Student: The target is a winged helix-turn-helix transcriptional regulator, with this sequence: MINKILSCVEKWSELSERQKEILRLLKENPRITRAKLSEKLGINPSAVQKHLEKLKAIGLIKRIGPAKGGYWKVLEDEN

The starting minibinder has this sequence: SKRRKKRLKRRQRRRLKRLIRILRKIAKKLLKAKSKEEEKKIKEKEINKLIKDPEIRSFIKEYINLSEDKVYNNIEELLYLVKKILQ

Tutor: All structures and binding effects discussed here are computed predictions, not measurements.

Student: The first step is K84F, in the binder's helix 4, where the lysine rests against target L75. How does this variant bind compared with the starting sequence?

Tutor: It is predicted to bind more weakly, so the starting design remains the parent sequence, the one each edit is made on. The variant has no reliable pose, which leaves the cause unclear.

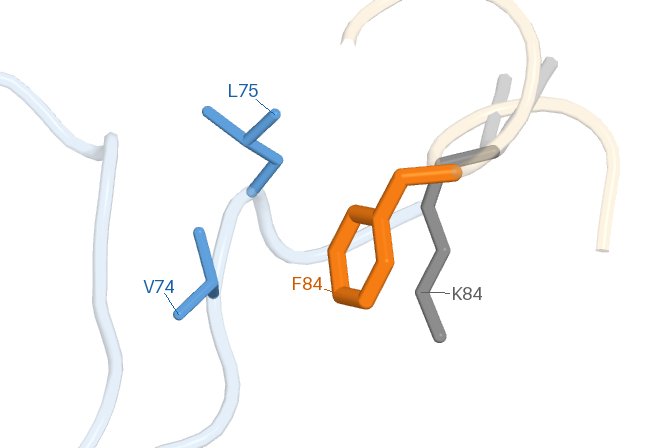
K84F is shown with target V74 and L75, with the old side chain in gray, the new one in orange and target residues in blue. In every panel, a dashed line is a polar contact in that particular model; the description keeps to bonds found in a majority of the models.

Student: Binder Y80, on the same helix, lies against target K27. If Y80V were built, would it beat the parent sequence?

Tutor: Probably not; it is expected to fall short. Its placement is uncertain, but a short, branched valine may be unable to reach the lysine as a ring does.

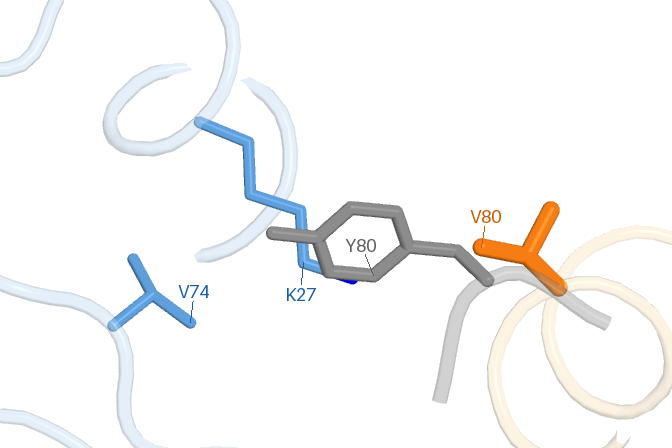
Y80V is shown with target K27 and V74.

Student: In helix 3, binder Y63 touches target S13 and hydrogen bonds to it. Does Y63F make a better or a worse binder?

Tutor: Neither; predicted binding stays comparable, and the tyrosine is kept. Phenylalanine loses the hydrogen bond but touches target V9 as well as S13. Elsewhere, binder N74 gains a hydrogen bond to target K20, and binder Y80 meets target V74. These gains may offset the loss.

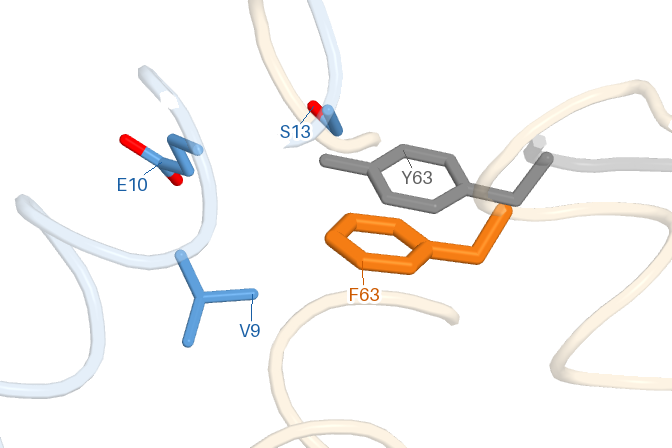
Y63F is shown with target V9, E10 and S13.

Student: Binder K70, in helix 4, only grazes target E17. How does K70Y compare with the parent sequence?

Tutor: Its modelled binding is weaker, and no dependable pose emerges. Perhaps a flexible positive side chain suits the nearby glutamate better than a bulky ring, though so faint a contact explains little.

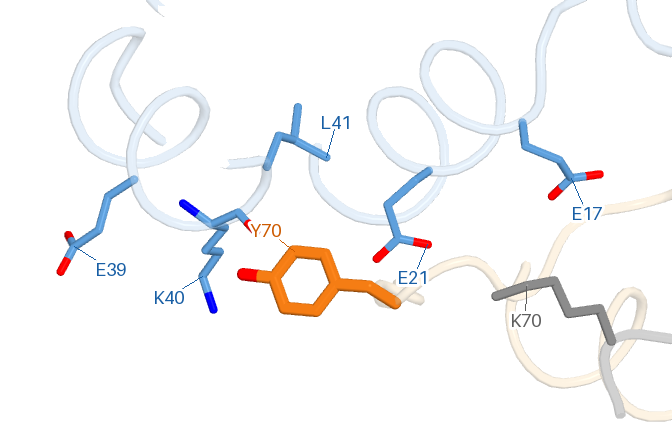
K70Y is laid onto the earlier design's pose, with target E17, E21, E39, K40 and L41.

Student: One turn along, binder N74 sits against target W12. Would N74L outdo the parent sequence?

Tutor: Probably not; it is predicted to be worse, and its pose is unresolved. Leucine might seem a natural partner for tryptophan, but charged target residues lie close by and may favor a polar side chain.

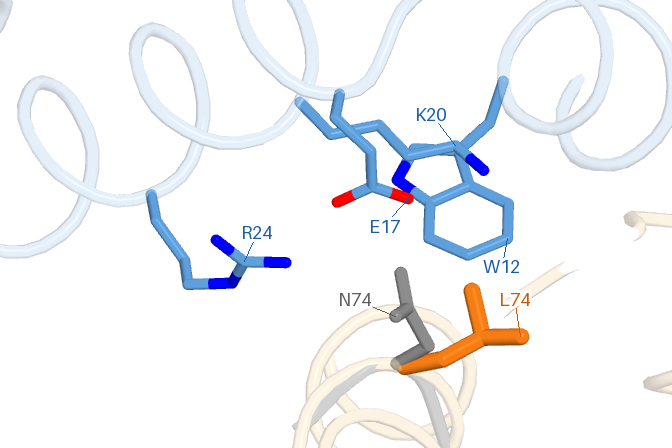
N74L is laid onto the earlier design's pose, with target W12, E17, K20 and R24.

Student: Binder R24, in helix 1, makes no consistent contact with the target. Is R24I better or worse?

Tutor: Better, by prediction, so R24I joins the parent sequence. The isoleucine settles against target I5, while binder K17 picks up target I2 and binder Y80 picks up target V74. A nonpolar side chain here probably extends the binder's cover of the target's hydrophobic first helix.

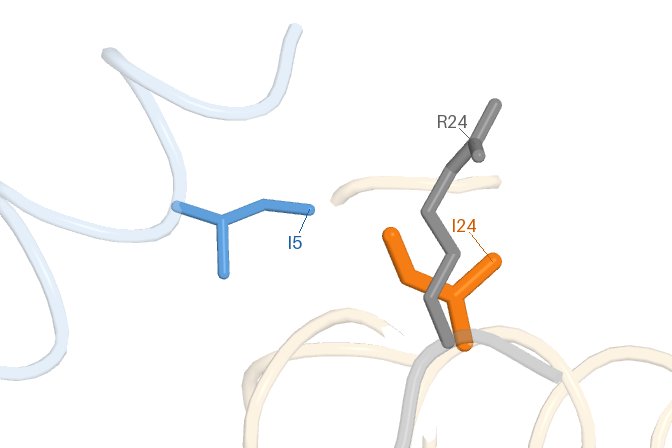
R24I is shown with target I5.

Student: Binder L8, earlier in helix 1, also lacks a steady partner. How does L8N bind compared with the new parent sequence?

Tutor: About equally in the predictions, so it is not carried forward. The asparagine finds no partner either, and the contact between binder Y80 and target V74 drops away.

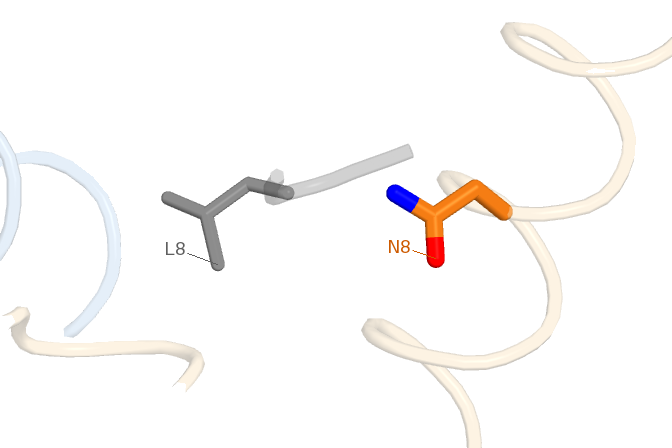
L8N is shown with the old binder laid onto the new pose and no target residue close enough to draw.

Student: Would L8Q, replacing that same unengaged leucine, beat the parent sequence?

Tutor: Probably not; they are expected to be even. Glutamine makes no lasting contact. Binder K17 and Y80 lose touch with target I2 and V74 respectively, which suggests those contacts matter little.

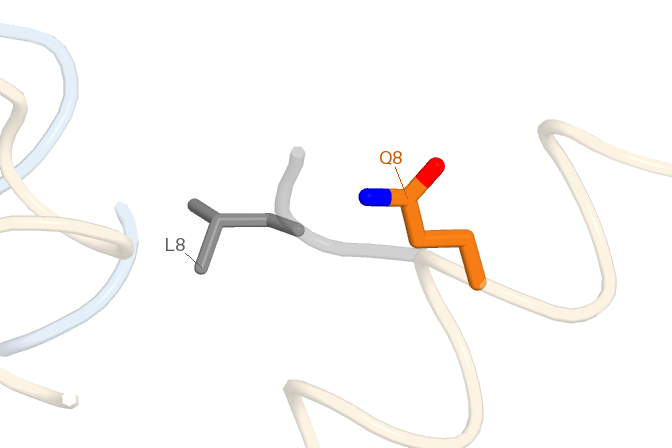
L8Q is shown with the old binder laid onto the new pose and no target residue within drawing range.

Student: Binder R4, near the start of helix 1, has no regular target contact. Does R4H help or hurt?

Tutor: Neither; computed binding is comparable, and the arginine stays. Histidine also remains off the interface. Farther away, binder K70 forms a salt bridge with target E17, binder E77 touches target R24, and binder Y80 leaves target V74, with no evident net effect.

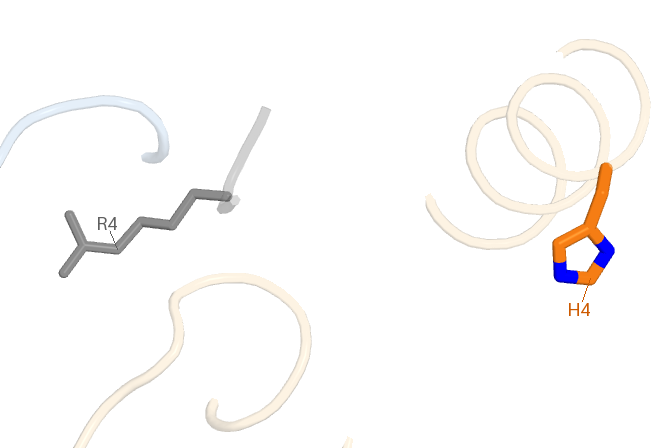
R4H is shown with the old binder laid onto the new pose and no target residue near enough to include.

Student: In the current parent sequence, binder N74 touches target W12 and hydrogen bonds to target K20. How does N74D compare?

Tutor: It is predicted to bind much as the parent sequence does, so N74 remains. Aspartate keeps the W12 contact and forms a salt bridge with K20. Set beside N74L, this suggests that the position suits a small polar group, charged or neutral.

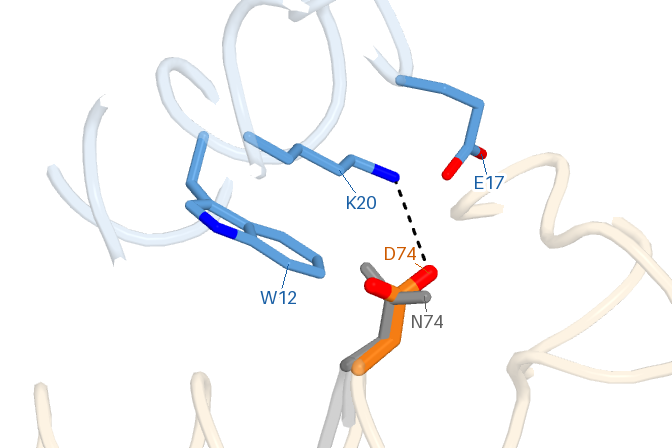
N74D is shown with target W12, E17 and K20.

Student: Binder Y80 now lies against target K27 and V74. If Y80F were built, would it come out ahead?

Tutor: Probably not; the predictions put them level. Phenylalanine holds K27 but not V74, and binder R13 gains packing against target E10. The tyrosine's hydroxyl appears dispensable.

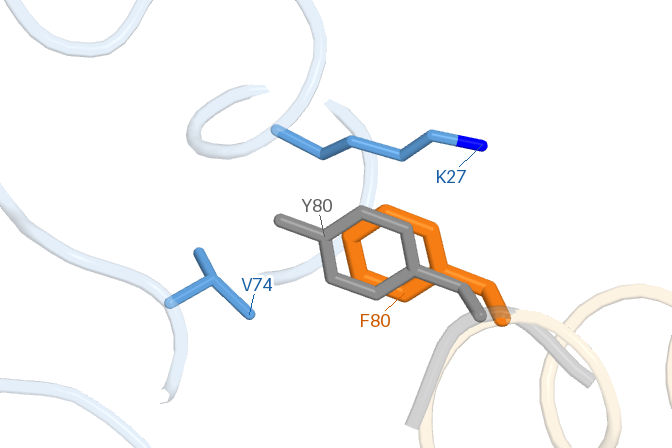
Y80F is shown with target K27 and V74.

Student: Binder L78, in helix 4, nestles against target V9 and W12. Does L78M give a better or a worse binder?

Tutor: A better one, as modelled, and the parent sequence now carries R24I+L78M. Methionine touches the same residues, so the contacts alone don't explain the gain. Its flexible, unbranched chain may fit more closely against the valine and the tryptophan ring.

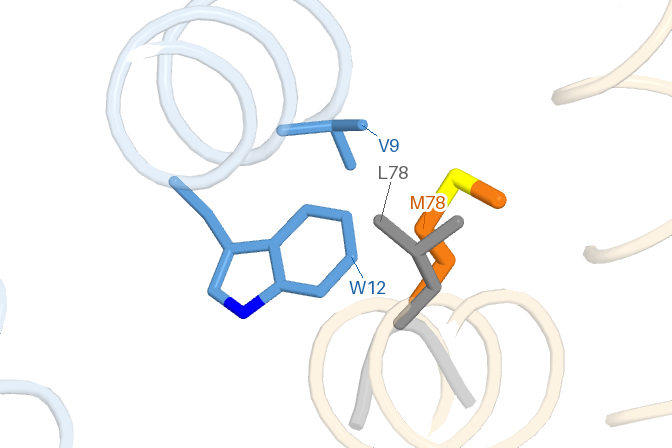
L78M is shown with target V9 and W12.

Student: Binder I20, in helix 1, sits among target I2, I5, L6 and V9. How does I20E bind by comparison?

Tutor: Far more weakly, according to the prediction, and it has no trustworthy pose. The likely reason is that glutamate brings a charge into a hydrophobic patch, where it would shed water with no opposite charge to compensate.

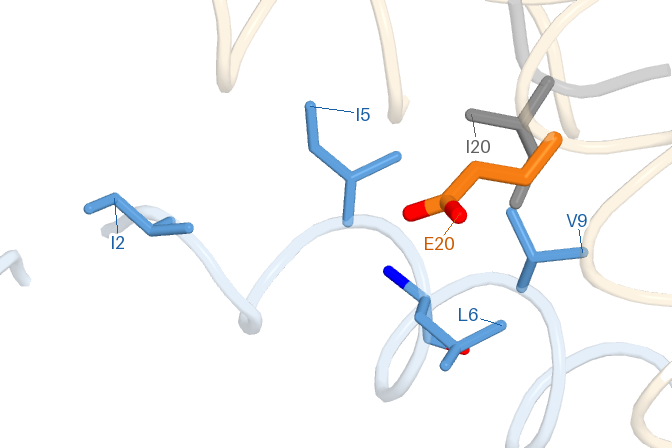
I20E is shown with target I2, I5, L6 and V9.

Student: With L78M in place, binder Y80 contacts just target K27. Would Y80F beat this parent sequence?

Tutor: Probably not; a tie is expected again. This time phenylalanine reaches target V74 as well as K27, another sign that the V74 contact comes and goes with little consequence.

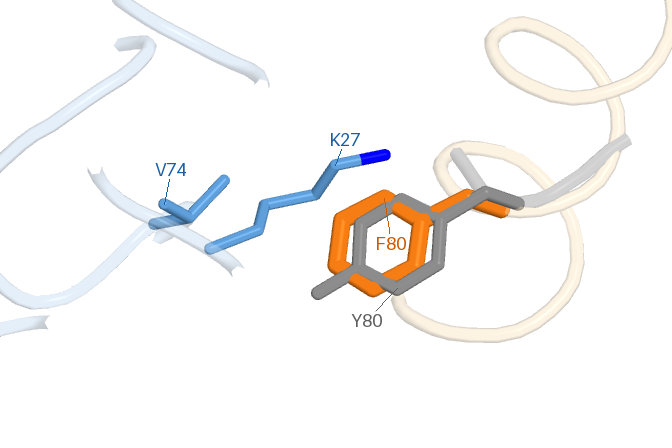
Y80F is shown beside target K27 and V74.

Student: Does Y80W, putting a larger ring in place of that tyrosine against target K27, make things better or worse?

Tutor: Neither; predicted binding is similar, so Y80 stays. Tryptophan touches target K27 and V74, while binder L81 loses target C8. Since the aromatic side chains all fare alike and valine fares worse, a broad ring seems to be what counts.

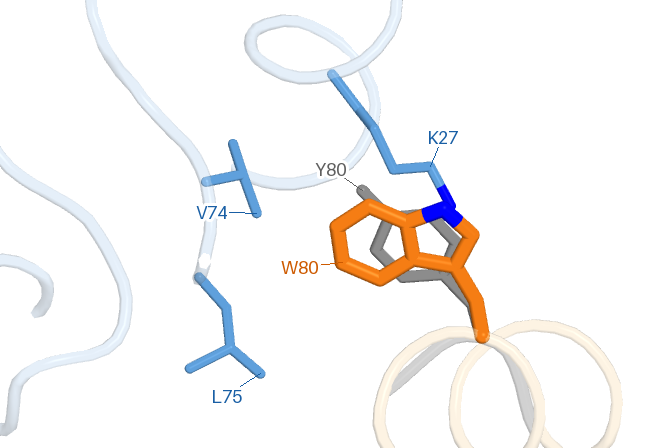
Y80W is shown with target K27, V74 and L75.

Student: Binder L86, at the end of helix 4, leans on target M1. How does L86D compare with the parent sequence?

Tutor: It is computed to bind more weakly. Aspartate only brushes M1, probably because a short, charged side chain offers the methionine little nonpolar surface.

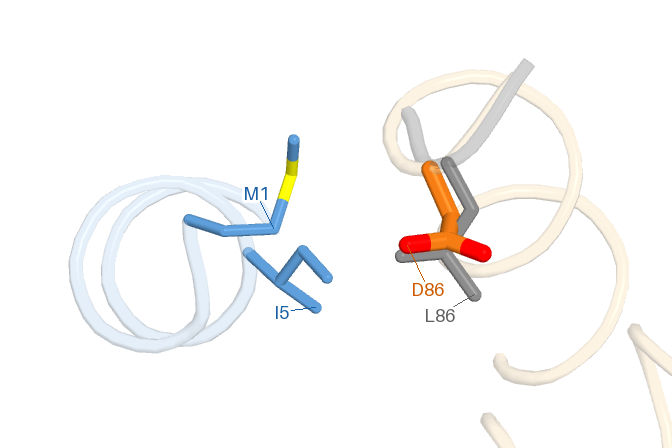
L86D is shown with target M1 and I5.

Student: Binder R13, in helix 1, touches target L6 and E10 and forms a salt bridge with the latter. Would R13K do better?

Tutor: Probably not; they are predicted to be even, and the arginine is retained. Lysine keeps L6 but loses E10, so that salt bridge may contribute little, as is common for charge pairs exposed to water.

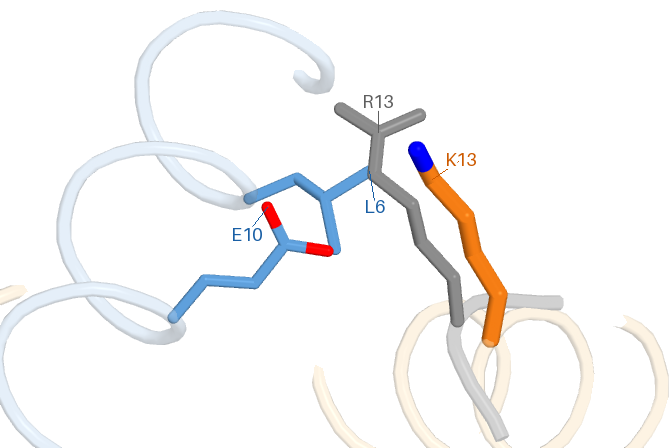
R13K is shown with target L6 and E10.

Student: Binder I64, in helix 3, only skims target W12 and K20 in this parent sequence. Is I64V better or worse?

Tutor: Neither; it stays comparable in the predictions and is left out. Valine just grazes K20, and binder K70 gains a salt bridge with target E17. Trimming such a lightly engaged side chain presumably costs little.

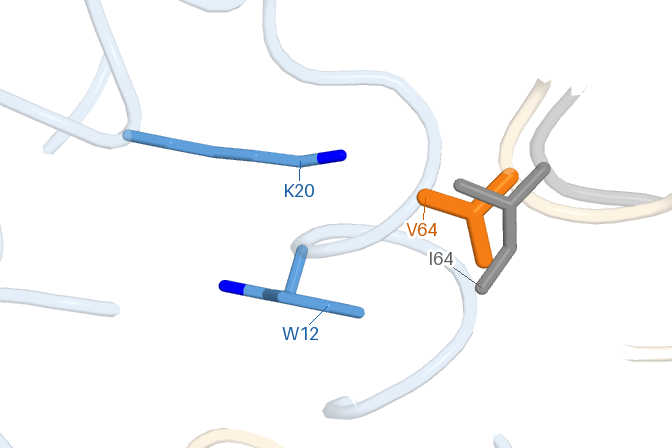
I64V is shown with target W12 and K20.

Student: Binder E77, in helix 4, rests on target W12 and forms a salt bridge with target K27. How does E77D bind compared with the parent sequence?

Tutor: It is predicted to bind far more tightly, and the edit is kept. Aspartate still touches W12, but now lies against target R24 and makes its salt bridge there instead. The charge is unchanged, so geometry is the likely cause: the shorter chain may present its carboxylate well to the arginine, with less flexibility to lose on binding.

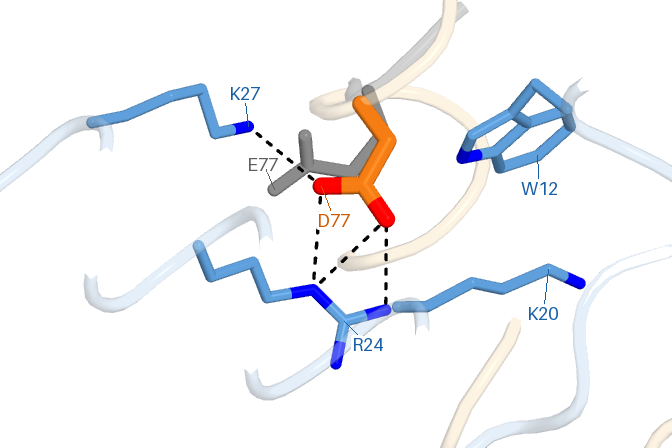
E77D is shown with target W12, K20, R24 and K27.

Student: Which design is best overall?

Tutor: The one carrying R24I+L78M+E77D. It is predicted to bind far better than the start, and its interface is modelled with confidence. Its sequence is: SKRRKKRLKRRQRRRLKRLIRILIKIAKKLLKAKSKEEEKKIKEKEINKLIKDPEIRSFIKEYINLSEDKVYNNIEDMLYLVKKILQ

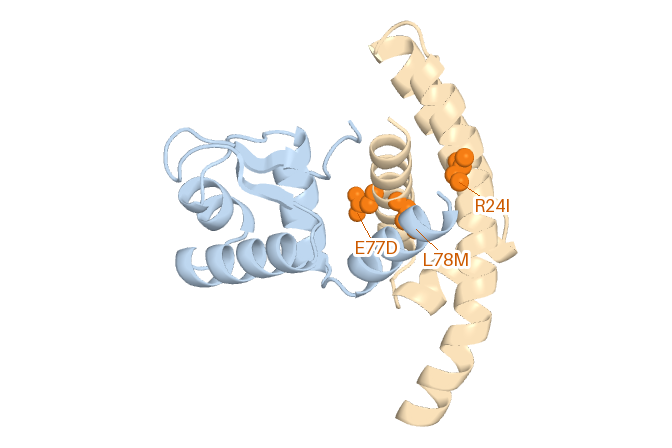
The whole final complex is shown with the target in pale blue, the binder in pale orange and the side chains changed by R24I+L78M+E77D as orange spheres.

Student: What does this target want from a binder?

Tutor: The predictions favor nonpolar cover along the target's opening stretch, from M1 to W12. Binder I20 sits at the heart of that patch, with I24 against target I5, M78 against target V9 and W12, and L86 against target M1. Binder L16, L81, V82 and I85 fill out this surface, though no edit tests them.

Around it, they favor an aspartate at binder position 77 to pair with target R24, a small polar residue at binder position 74 near target K20, and an aromatic ring at binder position 80 against target K27. Binder positions 13, 63 and 64 tolerate the conservative swaps tried, while positions 4 and 8 show no gain from editing.

The predictions argue against acidic residues at the binder's hydrophobic positions, 86 and above all 20. They also disfavor shrinking binder position 80 to valine, putting leucine at 74, or replacing the lysines at 70 and 84 with the rings tried. Added hydrophobicity appears to pay where it extends the target's nonpolar patch, while the charged border seems better served by well-placed polar groups.